# Nanobody replacements against a LAGLIDADG homing endonuclease

The target was a bacterial homing endonuclease LAGLIDADG domain-containing protein.

Target sequence: MTVLKKGKFKKRARRRPSVPGKEVNMLHPEYITGFCDGEASFSVTLSPRKKLWEVRPSFSVSQNKTSKGVLFQVKDFFGCGYIRPSLKDNTYKYEVRSLKDLTLKIVPHFEKYPLKTEKRKNFEGLRDIVNIMHRSEHLNPKGLKEIFRLMEKINPGSKKIYDRKRLRELMNV

Starting nanobody, numbered sequentially rather than by an antibody scheme: DVQLQASGGGSVQAGGSLRLSCVASQNISTLNTMGWYRQVPGSQRERVALIGDGVTYYAGSVEGRFTISRDNAKNSIYLQMNNLKPEDSAVYYCRASLRVYYWGQGTQVTVSS

This is the structural model for those sequences.
């Protein structure tokens, strides 16, 4: 056992070895929120299925190809989600669609470090829908009615996409 | 904790090739992102290449010459380095993300002109 460095913390800066181990210096949480105020999207869509409509909440951030490095840092910060290319416009998208990850990782972050722009309302709509889904209440007509009402909060024009006939089908009434 | 072991460094003439390997102590499918960084004495570590979900990132200085890949069966990532230049000389470090960043020990790459 050597004691070479214990009592003599040497200033050998140019020969400082890199030490294997762990580093906790991910992006600061407030930086993530500020970046997401500018760059993030909070969305919910409905997709038809055999017996019900599938509710598809999503949190995403897009960057052009040359700037995609930050998406890896955002992914590392949240510890979840996926990065995928969009070949049409030379962009990449970081996206979280898992109900588990939205509930446990995305929503708690933005509750603790709130968005400061109009995107805060989009987040709040997503959060409320994710909470309904977490309780499995989206599997019945009453829950779906509430989700559709909240979707207007996220996308005010969404009523035009889902007309009155489709609304009746969604509510199974 | 995740331990990472980098290897495959060495000396090569400019225009040559090397392949770096990094073996993880746990199944790499459970890790978030992995990648390679490099450092010359007196400088900050520089991001070289990242891989996550089959999507890759390369620093502009190495794009087209370096290829990162992963092999889940071998718990490894690799950096194939082609058309090496003297400015690629550095200590190369493997990094993995799982809630925090884990670093391996470096492997020296020396490219002589």
């Amino acid at each position: 056992m050597t004691v070479l460095k214990k009592g003599k913390f040497k200033k050998r800066a140019r020969r400082r070895p890199s030490v294997p181990g762990k580093e906790v210096n991910m992006l600061h949480p407030e930086y993530i929120t500020g970046f997401c105020d500018g760059e993030a999207s909070f969305s919910v869509t409905l997709s038809p299925r055999k017996k019900l409509w599938e509710v598809r909440p999503s949190f995403s951030v897009s960057q052009n190809k040359t700037s995609k490095g930050v998406l890896f840092q955002v992914k590392d910060f949240f510890g979840c989600g996926y990065i995928r290319p969009s070949l049409k416009d030379n962009t990449y998208k970081y996206e979280v669609r898992s109900l588990k990850d939205l509930t446990l990782k995305i929503v708690p972050h933005f509750e603790k470090y709130p968005l400061k722009t109009e995107k805060r309302k989009n987040f709040e709509g997503l959060r409320d829908i994710v909470n309904i889904m977490h309780r499995s209440e989206h599997l019945n007509p009453k829950g779906l009615k509430e989700i559709f009402r909240l979707m207007e909060k996220i996308n005010p024009g969404s009523k035009k996409i889902y007309d009155r006939k489709r609304l009746r089908e969604l509510m199974n009434v | 904790d995740v331990q990472l072991q980098a290897s495959g460094g060495g000396s090569v003439q400019a225009g040559g090739s090397l392949r770096l390997s990094c073996v993880a102590s746990q199944n790499i499918s459970t890790l978030n992102t992995m990648g390679w960084y490099r450092q010359v004495p007196g400088s900050q570590r520089e991001r070289v290449a990242l891989i996550g979900d089959g999507v890759t990132y390369y620093a502009g200085s190495v794009e087209g010459r370096f290829t990162i890949s992963r092999d889940n069966a071998k718990n490894s990532i690799y950096l194939q380095m082609n058309n090496l230049k003297p400015e690629d000389s550095a200590v190369y470090y493997c990094r993995a993300s799982l809630r925090v960043y884990y670093w391996g020990q470096g492997t020296q790459v020396t490219v002589s002109s």

All structures and outcomes here are computed predictions, and none was tested experimentally.

## CDR1 and CDR2 along the target helix

The first mutant carried T33V in CDR1. The threonine had rested against target F72 and D76 and hydrogen-bonded to D76. The best guess from the modelling was that T33V weakened binding, so the starting design stayed as the reference. The mutant could not be placed reliably on the target. Valine is about the size of threonine but has no hydroxyl, which suggested that the lost hydrogen bond mattered.

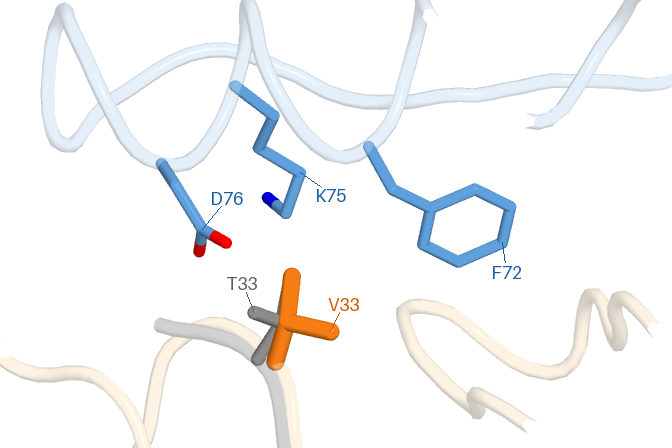
T33V beside target F72, K75 and D76, with the old side chain gray, the new one orange and target residues blue. Only one of the repeated predictions is pictured each time, with dashes for its possible hydrogen bonds; the text follows the consensus of the predictions, so the two can differ.

N32D replaced the neighbouring asparagine, which had hydrogen-bonded to target K75, its backbone and D76, and had lain against K75 and G79. This mutant was expected to bind far more weakly than the reference and was dropped. No dependable binding arrangement emerged. Aspartate cannot donate hydrogen bonds as an amide does, and its charge would probably be repelled by target D76.

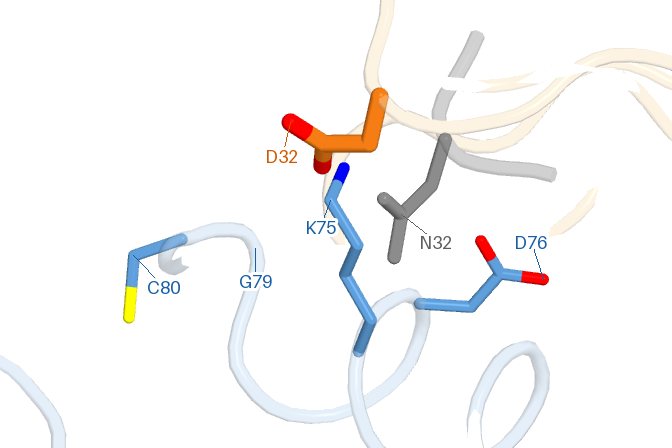
N32D with target K75, D76, G79 and C80.

D53G and Y57L were made together in CDR2. Binder D53 had formed a salt bridge with target K75, leaned on Y82 and hydrogen-bonded to the I83 backbone, while binder Y57 had covered target K68, G69 and F72. The model expected binding to fall sharply, and neither replacement was kept. The mutant's position on the target was uncertain, and the pairing left open whether the missing carboxylate or the missing ring was responsible.

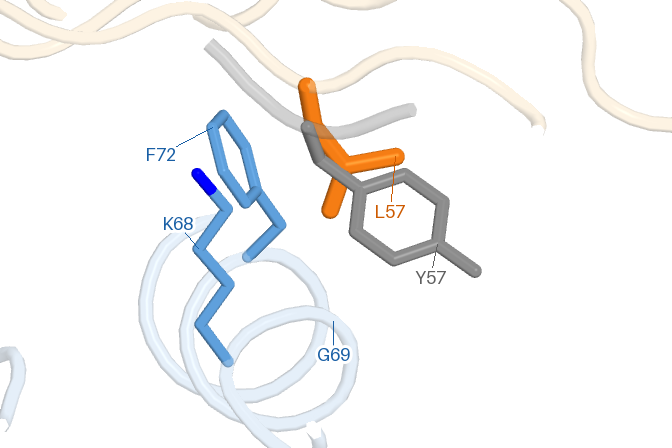
Y57L with target K68, G69 and F72.

## CDR1 and CDR3 around target D76 and M26

The next mutant combined T33S with V100Q in CDR3. Binder T33 had contacted target F72 and D76, and binder V100 had sat against target K22 and V24. The prediction was that the pair strengthened binding, and it became the reference. Serine retained the F72 contact and the D76 hydrogen bond, whereas glutamine only grazed target M26. Binder R47 gained contacts with target G69 and Q73, binder N32 traded one hydrogen bond to target K75 for another, and binder W103 lost its backbone bond to target G21. Keeping the hydroxyl probably made serine acceptable, but the gain could not be assigned to either replacement.

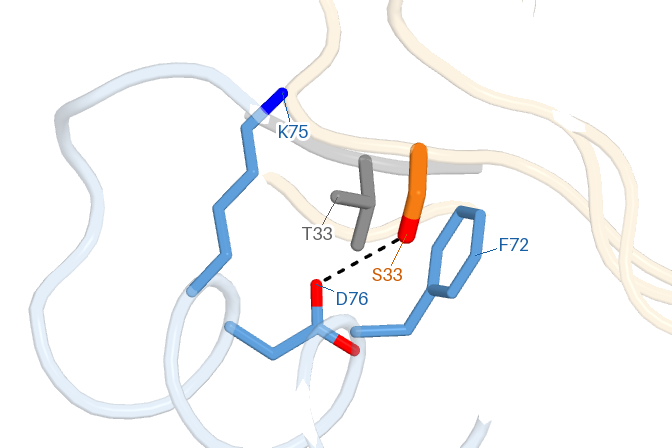
T33S with target F72, K75 and D76.

S97A removed a CDR3 hydroxyl that had hydrogen-bonded to target D76. One would have expected this mutant to bind about as tightly as the reference, which stayed in place. Alanine still touched D76. With several other binder residues bonding to that carboxylate, this particular bond was apparently dispensable.

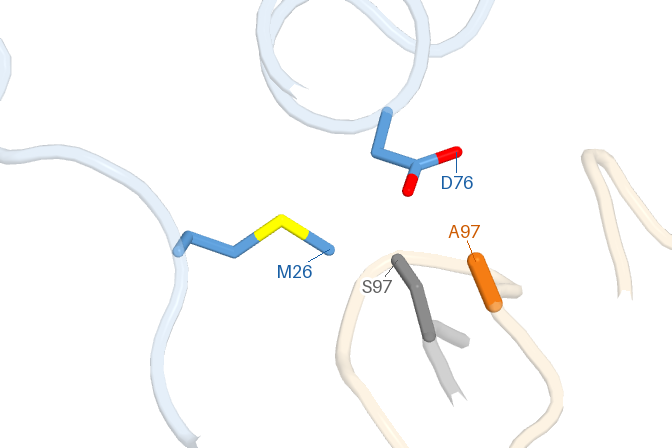
S97A with target M26 and D76.

R99G removed a CDR3 arginine that had only brushed target M26. The model expected binding to rise, and the replacement was carried forward. Glycine was just as marginal a contact, the nanobody shifted, and binder R47 lost its hydrogen bond to target Q73. These contacts did not explain the gain, although glycine may have let the loop adopt a more comfortable shape.

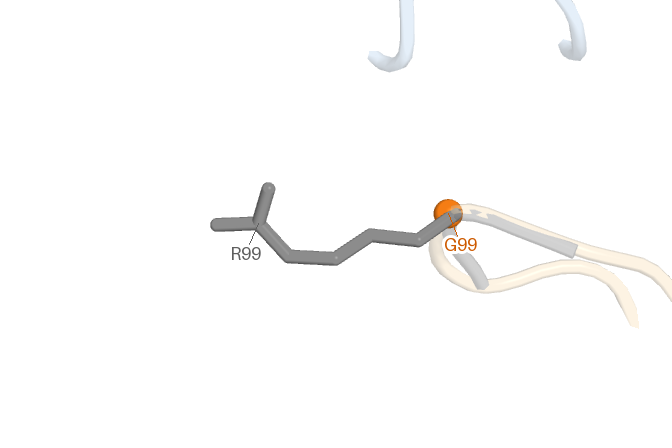
R99G, with the old binder laid onto the new pose and no target residue near enough to draw.

## The charged pair K75 and D76 on the target

D53T replaced the aspartate that linked the binder to target K75, Y82 and the I83 backbone. The computed effect was much weaker binding, and the reference was retained. Threonine made only faint contact with I83. The nanobody also moved, taking its Y37, R45 and Y101 off target V24. A neutral side chain cannot form the salt bridge, and losing that anchor may have unsettled distant parts of the interface.

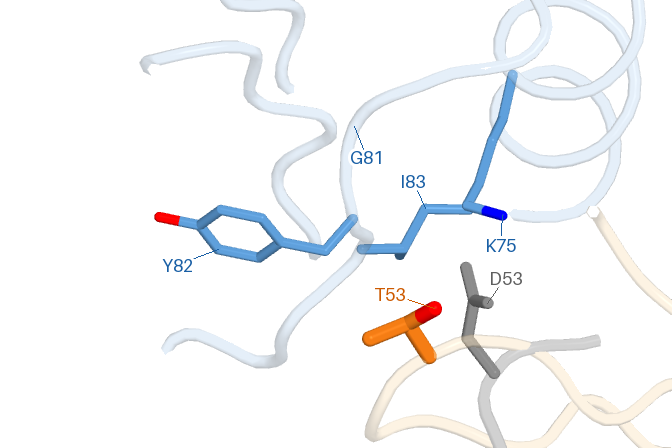
D53T with target K75, G81, Y82 and I83.

Y101W enlarged a CDR3 tyrosine that had nestled against target V24, N25, M26 and D76 and hydrogen-bonded to D76. This mutant was expected to bind much less tightly than the reference and was set aside. The model found no trustworthy placement for it. Tryptophan lacks the hydroxyl that reached D76, and its wider ring may also have fitted poorly.

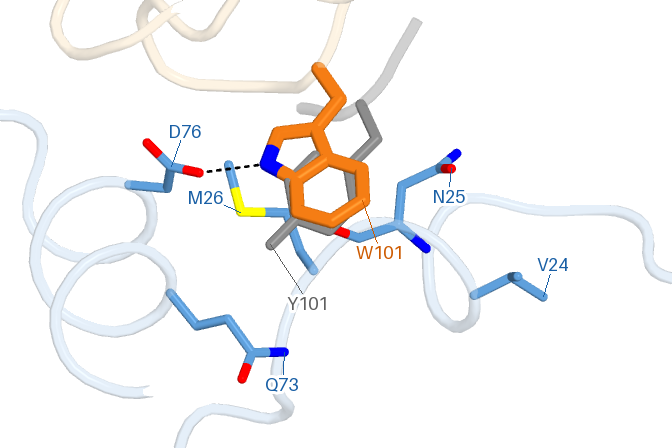
Y101W with target V24, N25, M26, Q73 and D76.

D53G was then made alone, again removing the side chain that met target K75, Y82 and I83. Predicted binding fell steeply, so the reference stood. Glycine scarcely reached K75 and I83. This replacement might therefore have been enough to account for the earlier result with Y57L. Together with D53T, it pointed to a need for the carboxylate.

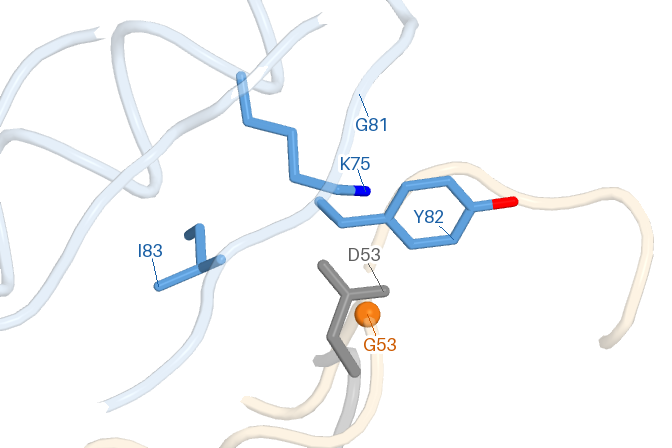
D53G with target K75, G81, Y82 and I83.

## CDR2 around target F72

L50Y put an aromatic ring in place of a leucine that had packed against target F72. The modelling suggested that it greatly weakened binding, and it was not kept. Tyrosine still touched F72 and added a hydrogen bond to target D76, while binder R47 gained a salt bridge to target E23. However, the nanobody shifted, its N32 lost contacts with target K75, and its Y37 left target V24. The ring was probably too bulky, and the new polar bonds did not make up for the disruption.

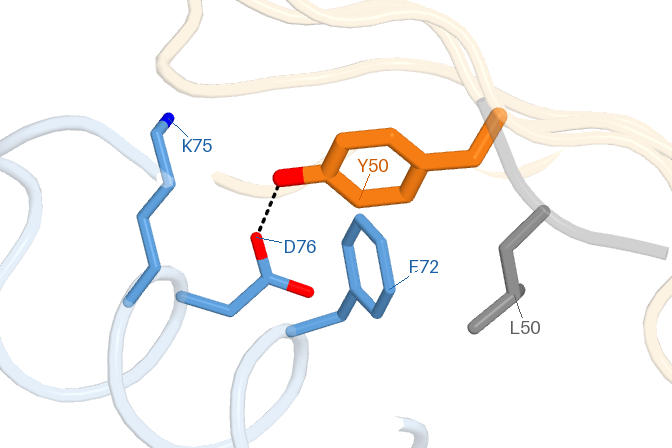
L50Y with target F72, K75 and D76.

V55I lengthened a valine that had lain against target F72, I83 and Y92. One would have expected roughly the same affinity as for the reference, which was unchanged. Isoleucine kept F72 and Y92 and exchanged I83 for P85. The nanobody moved, separating its Y37 from target V24 and its Y57 from target F72. This hydrophobic patch seemed to accept either side chain, with no net benefit from the extra carbon.

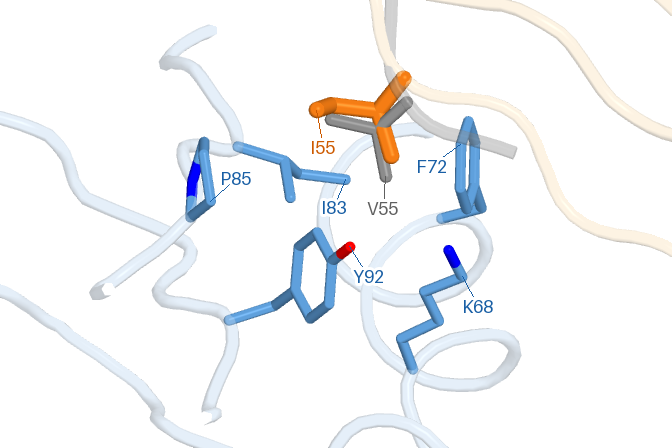
V55I with target K68, F72, I83, P85 and Y92.

G52A added a methyl group where glycine had hardly reached target F72. Here the model expected binding to increase, and the mutant became the reference. Alanine packed against both F72 and K75 of the target, although the nanobody shifted and its N32 lost a backbone hydrogen bond to K75. The methyl probably filled a small gap, and it may also have stiffened the loop.

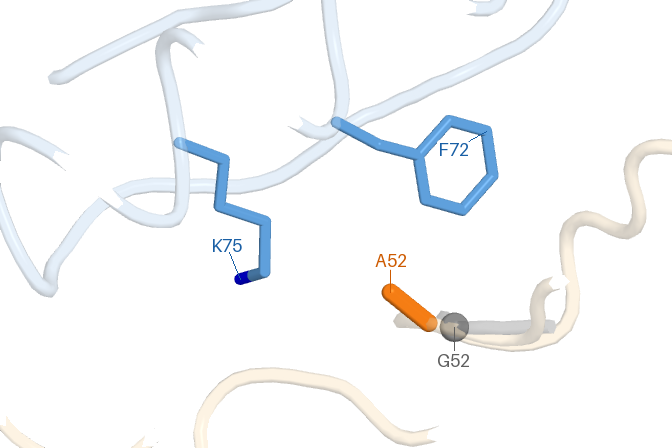
G52A with target F72 and K75.

## The target helix from K68 to D76

L31F in CDR1 was paired with S97A. Binder L31 had made no persistent contact with the target, while binder S97 had touched and hydrogen-bonded to target D76. The best guess from the model was that binding was essentially unchanged, and neither replacement was adopted. Phenylalanine likewise found no lasting partner, and alanine stayed against D76. This agreed with S97A alone and suggested that position 31 contributed little.

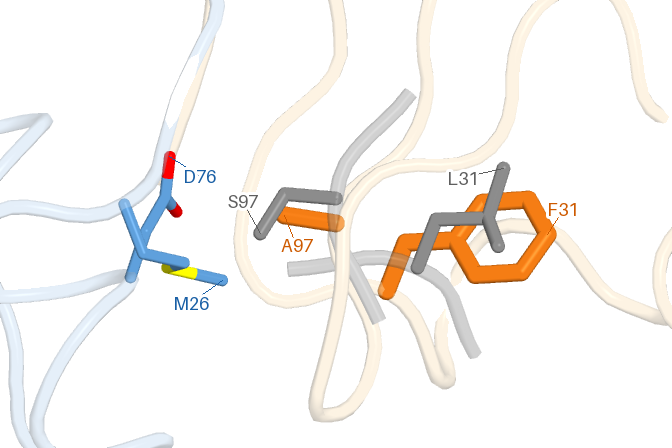
S97A and L31F, shown with target M26 and D76.

Y57F removed the hydroxyl from the binder ring that covered target K68, G69 and F72. The mutant was expected to bind about as well as the reference and did not replace it. Phenylalanine touched the same residues, so the position appeared to work through nonpolar packing.

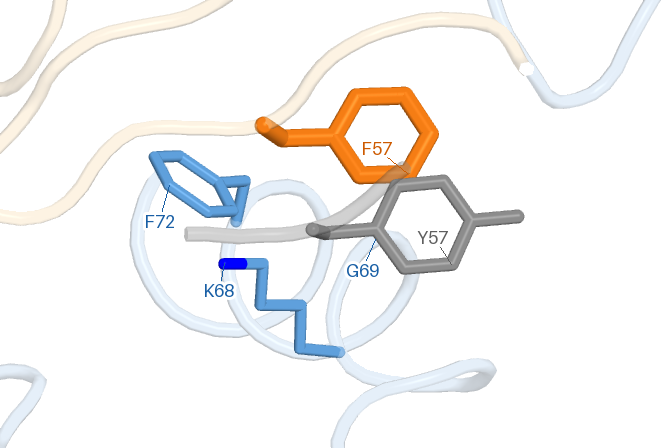
Y57F with target K68, G69 and F72.

Y101F made the same chemical change to the binder tyrosine that lay against target V24, N25, M26 and D76 and hydrogen-bonded to D76. The model expected binding to drop a long way, and the tyrosine was retained. Phenylalanine preserved the packing but lost the hydrogen bond. The nanobody shifted, which also cost binder N32 its bond to target D76 and binder S97 its packing there. As tryptophan had also fared badly, the hydroxyl seemed to hold this cluster together in a way that a ring alone could not.

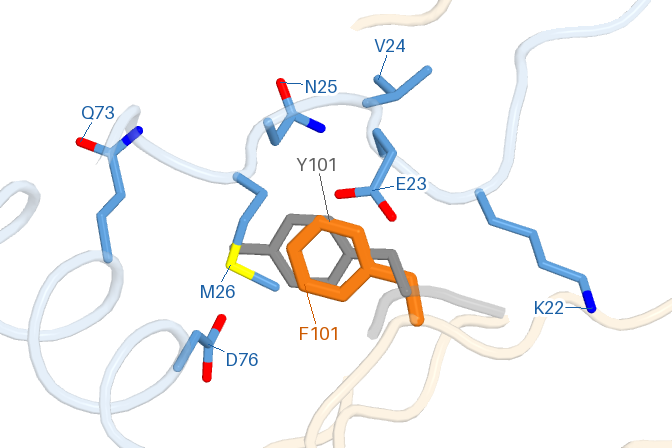
Y101F with target K22, E23, V24, N25, M26, Q73 and D76.

D53N was combined with G99S. Binder D53 had engaged target K75, Y82 and I83, whereas binder G99 had only skimmed target M26. The prediction was that the pair weakened binding severely, and both were discarded. No convincing arrangement on the target was found. Asparagine resembles aspartate without its charge, so a lost salt bridge would fit the other results at position 53, but G99S could also have contributed.

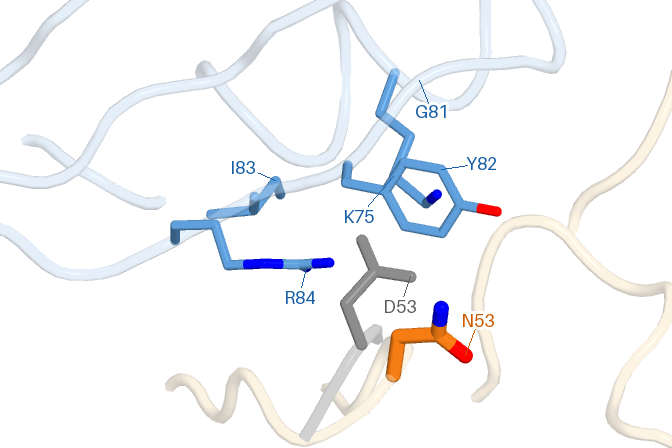
D53N, laid onto the earlier design's pose, with target K75, G81, Y82, I83 and R84.

Y57M put a flexible chain in place of the ring over target K68, G69 and F72. One would have expected binding similar to that of the reference, which was kept. Methionine maintained those contacts, though the nanobody moved and its Y37, R45 and Y101 lost touch with target V24. Aromaticity seemed unnecessary here as long as the side chain covered the same surface.

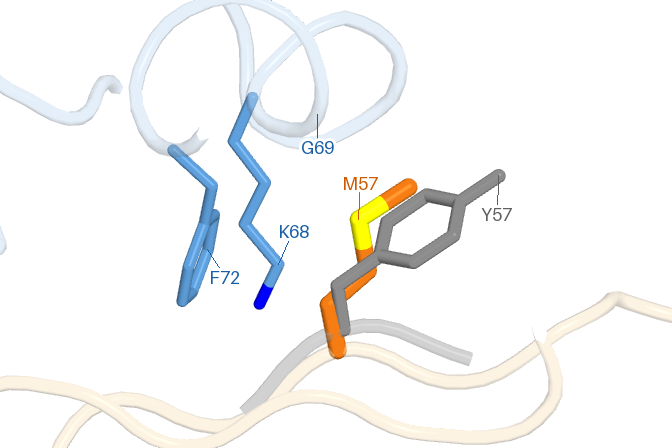
Y57M with target K68, G69 and F72.

S33E and Y57I were introduced together. Binder S33 had hydrogen-bonded to target D76, and binder Y57 had spanned target K68, G69 and F72. The model expected binding to fall markedly, and the reference stayed. The nanobody docked differently, with glutamate against target F72 and salt-bridged to K75, and isoleucine touching only G69. Glutamate may have been repelled by target D76, and the branched isoleucine may have covered the helix poorly, but their effects could not be separated.

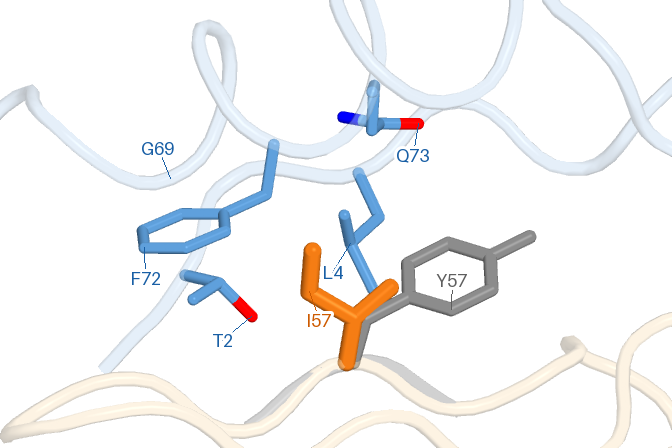
Y57I, with the old binder laid onto the new pose, beside target T2, L4, G69, F72 and Q73.

## What the target wanted from a binder

The best design carried T33S, G52A, R99G and V100Q. It was predicted to bind far better than the starting nanobody, and its interface was modelled with confidence.

Final sequence: DVQLQASGGGSVQAGGSLRLSCVASQNISTLNSMGWYRQVPGSQRERVALIADGVTYYAGSVEGRFTISRDNAKNSIYLQMNNLKPEDSAVYYCRASLGQYYWGQGTQVTVSS

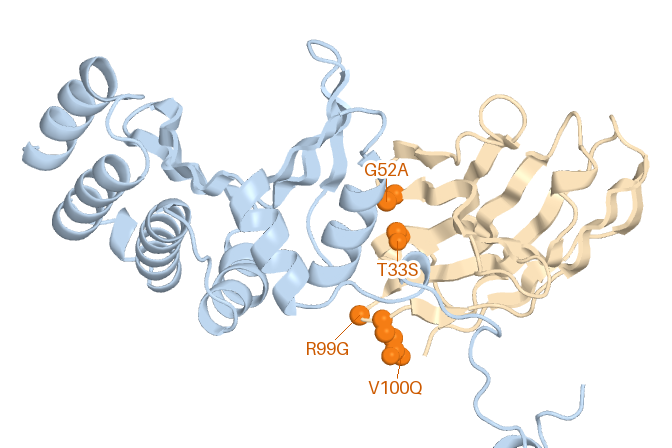
The final complex, with the target pale blue, the binder pale orange and side chains that differ from the start as orange spheres.

The predictions favored a binder built around target K75 and D76. K75 called for aspartate at binder position 53. D76 was best met by hydrogen-bond donors: asparagine at 32, a small hydroxyl side chain at 33 and tyrosine at 101. Binder R95 added a salt bridge to D76 but was never varied, and the hydroxyl at 97 was optional.

Around target F72, the predictions favored closely fitted nonpolar groups on the binder: leucine at 50, alanine at 52, valine or isoleucine at 55, and tyrosine, phenylalanine or methionine at 57. At the margin, glycine was preferred to arginine at 99.

The changes to avoid, according to the predictions, were removing the charge at binder position 53, losing the hydroxyl at 33 or 101, crowding position 50, and placing an acid near target D76, as at 32 and possibly 33.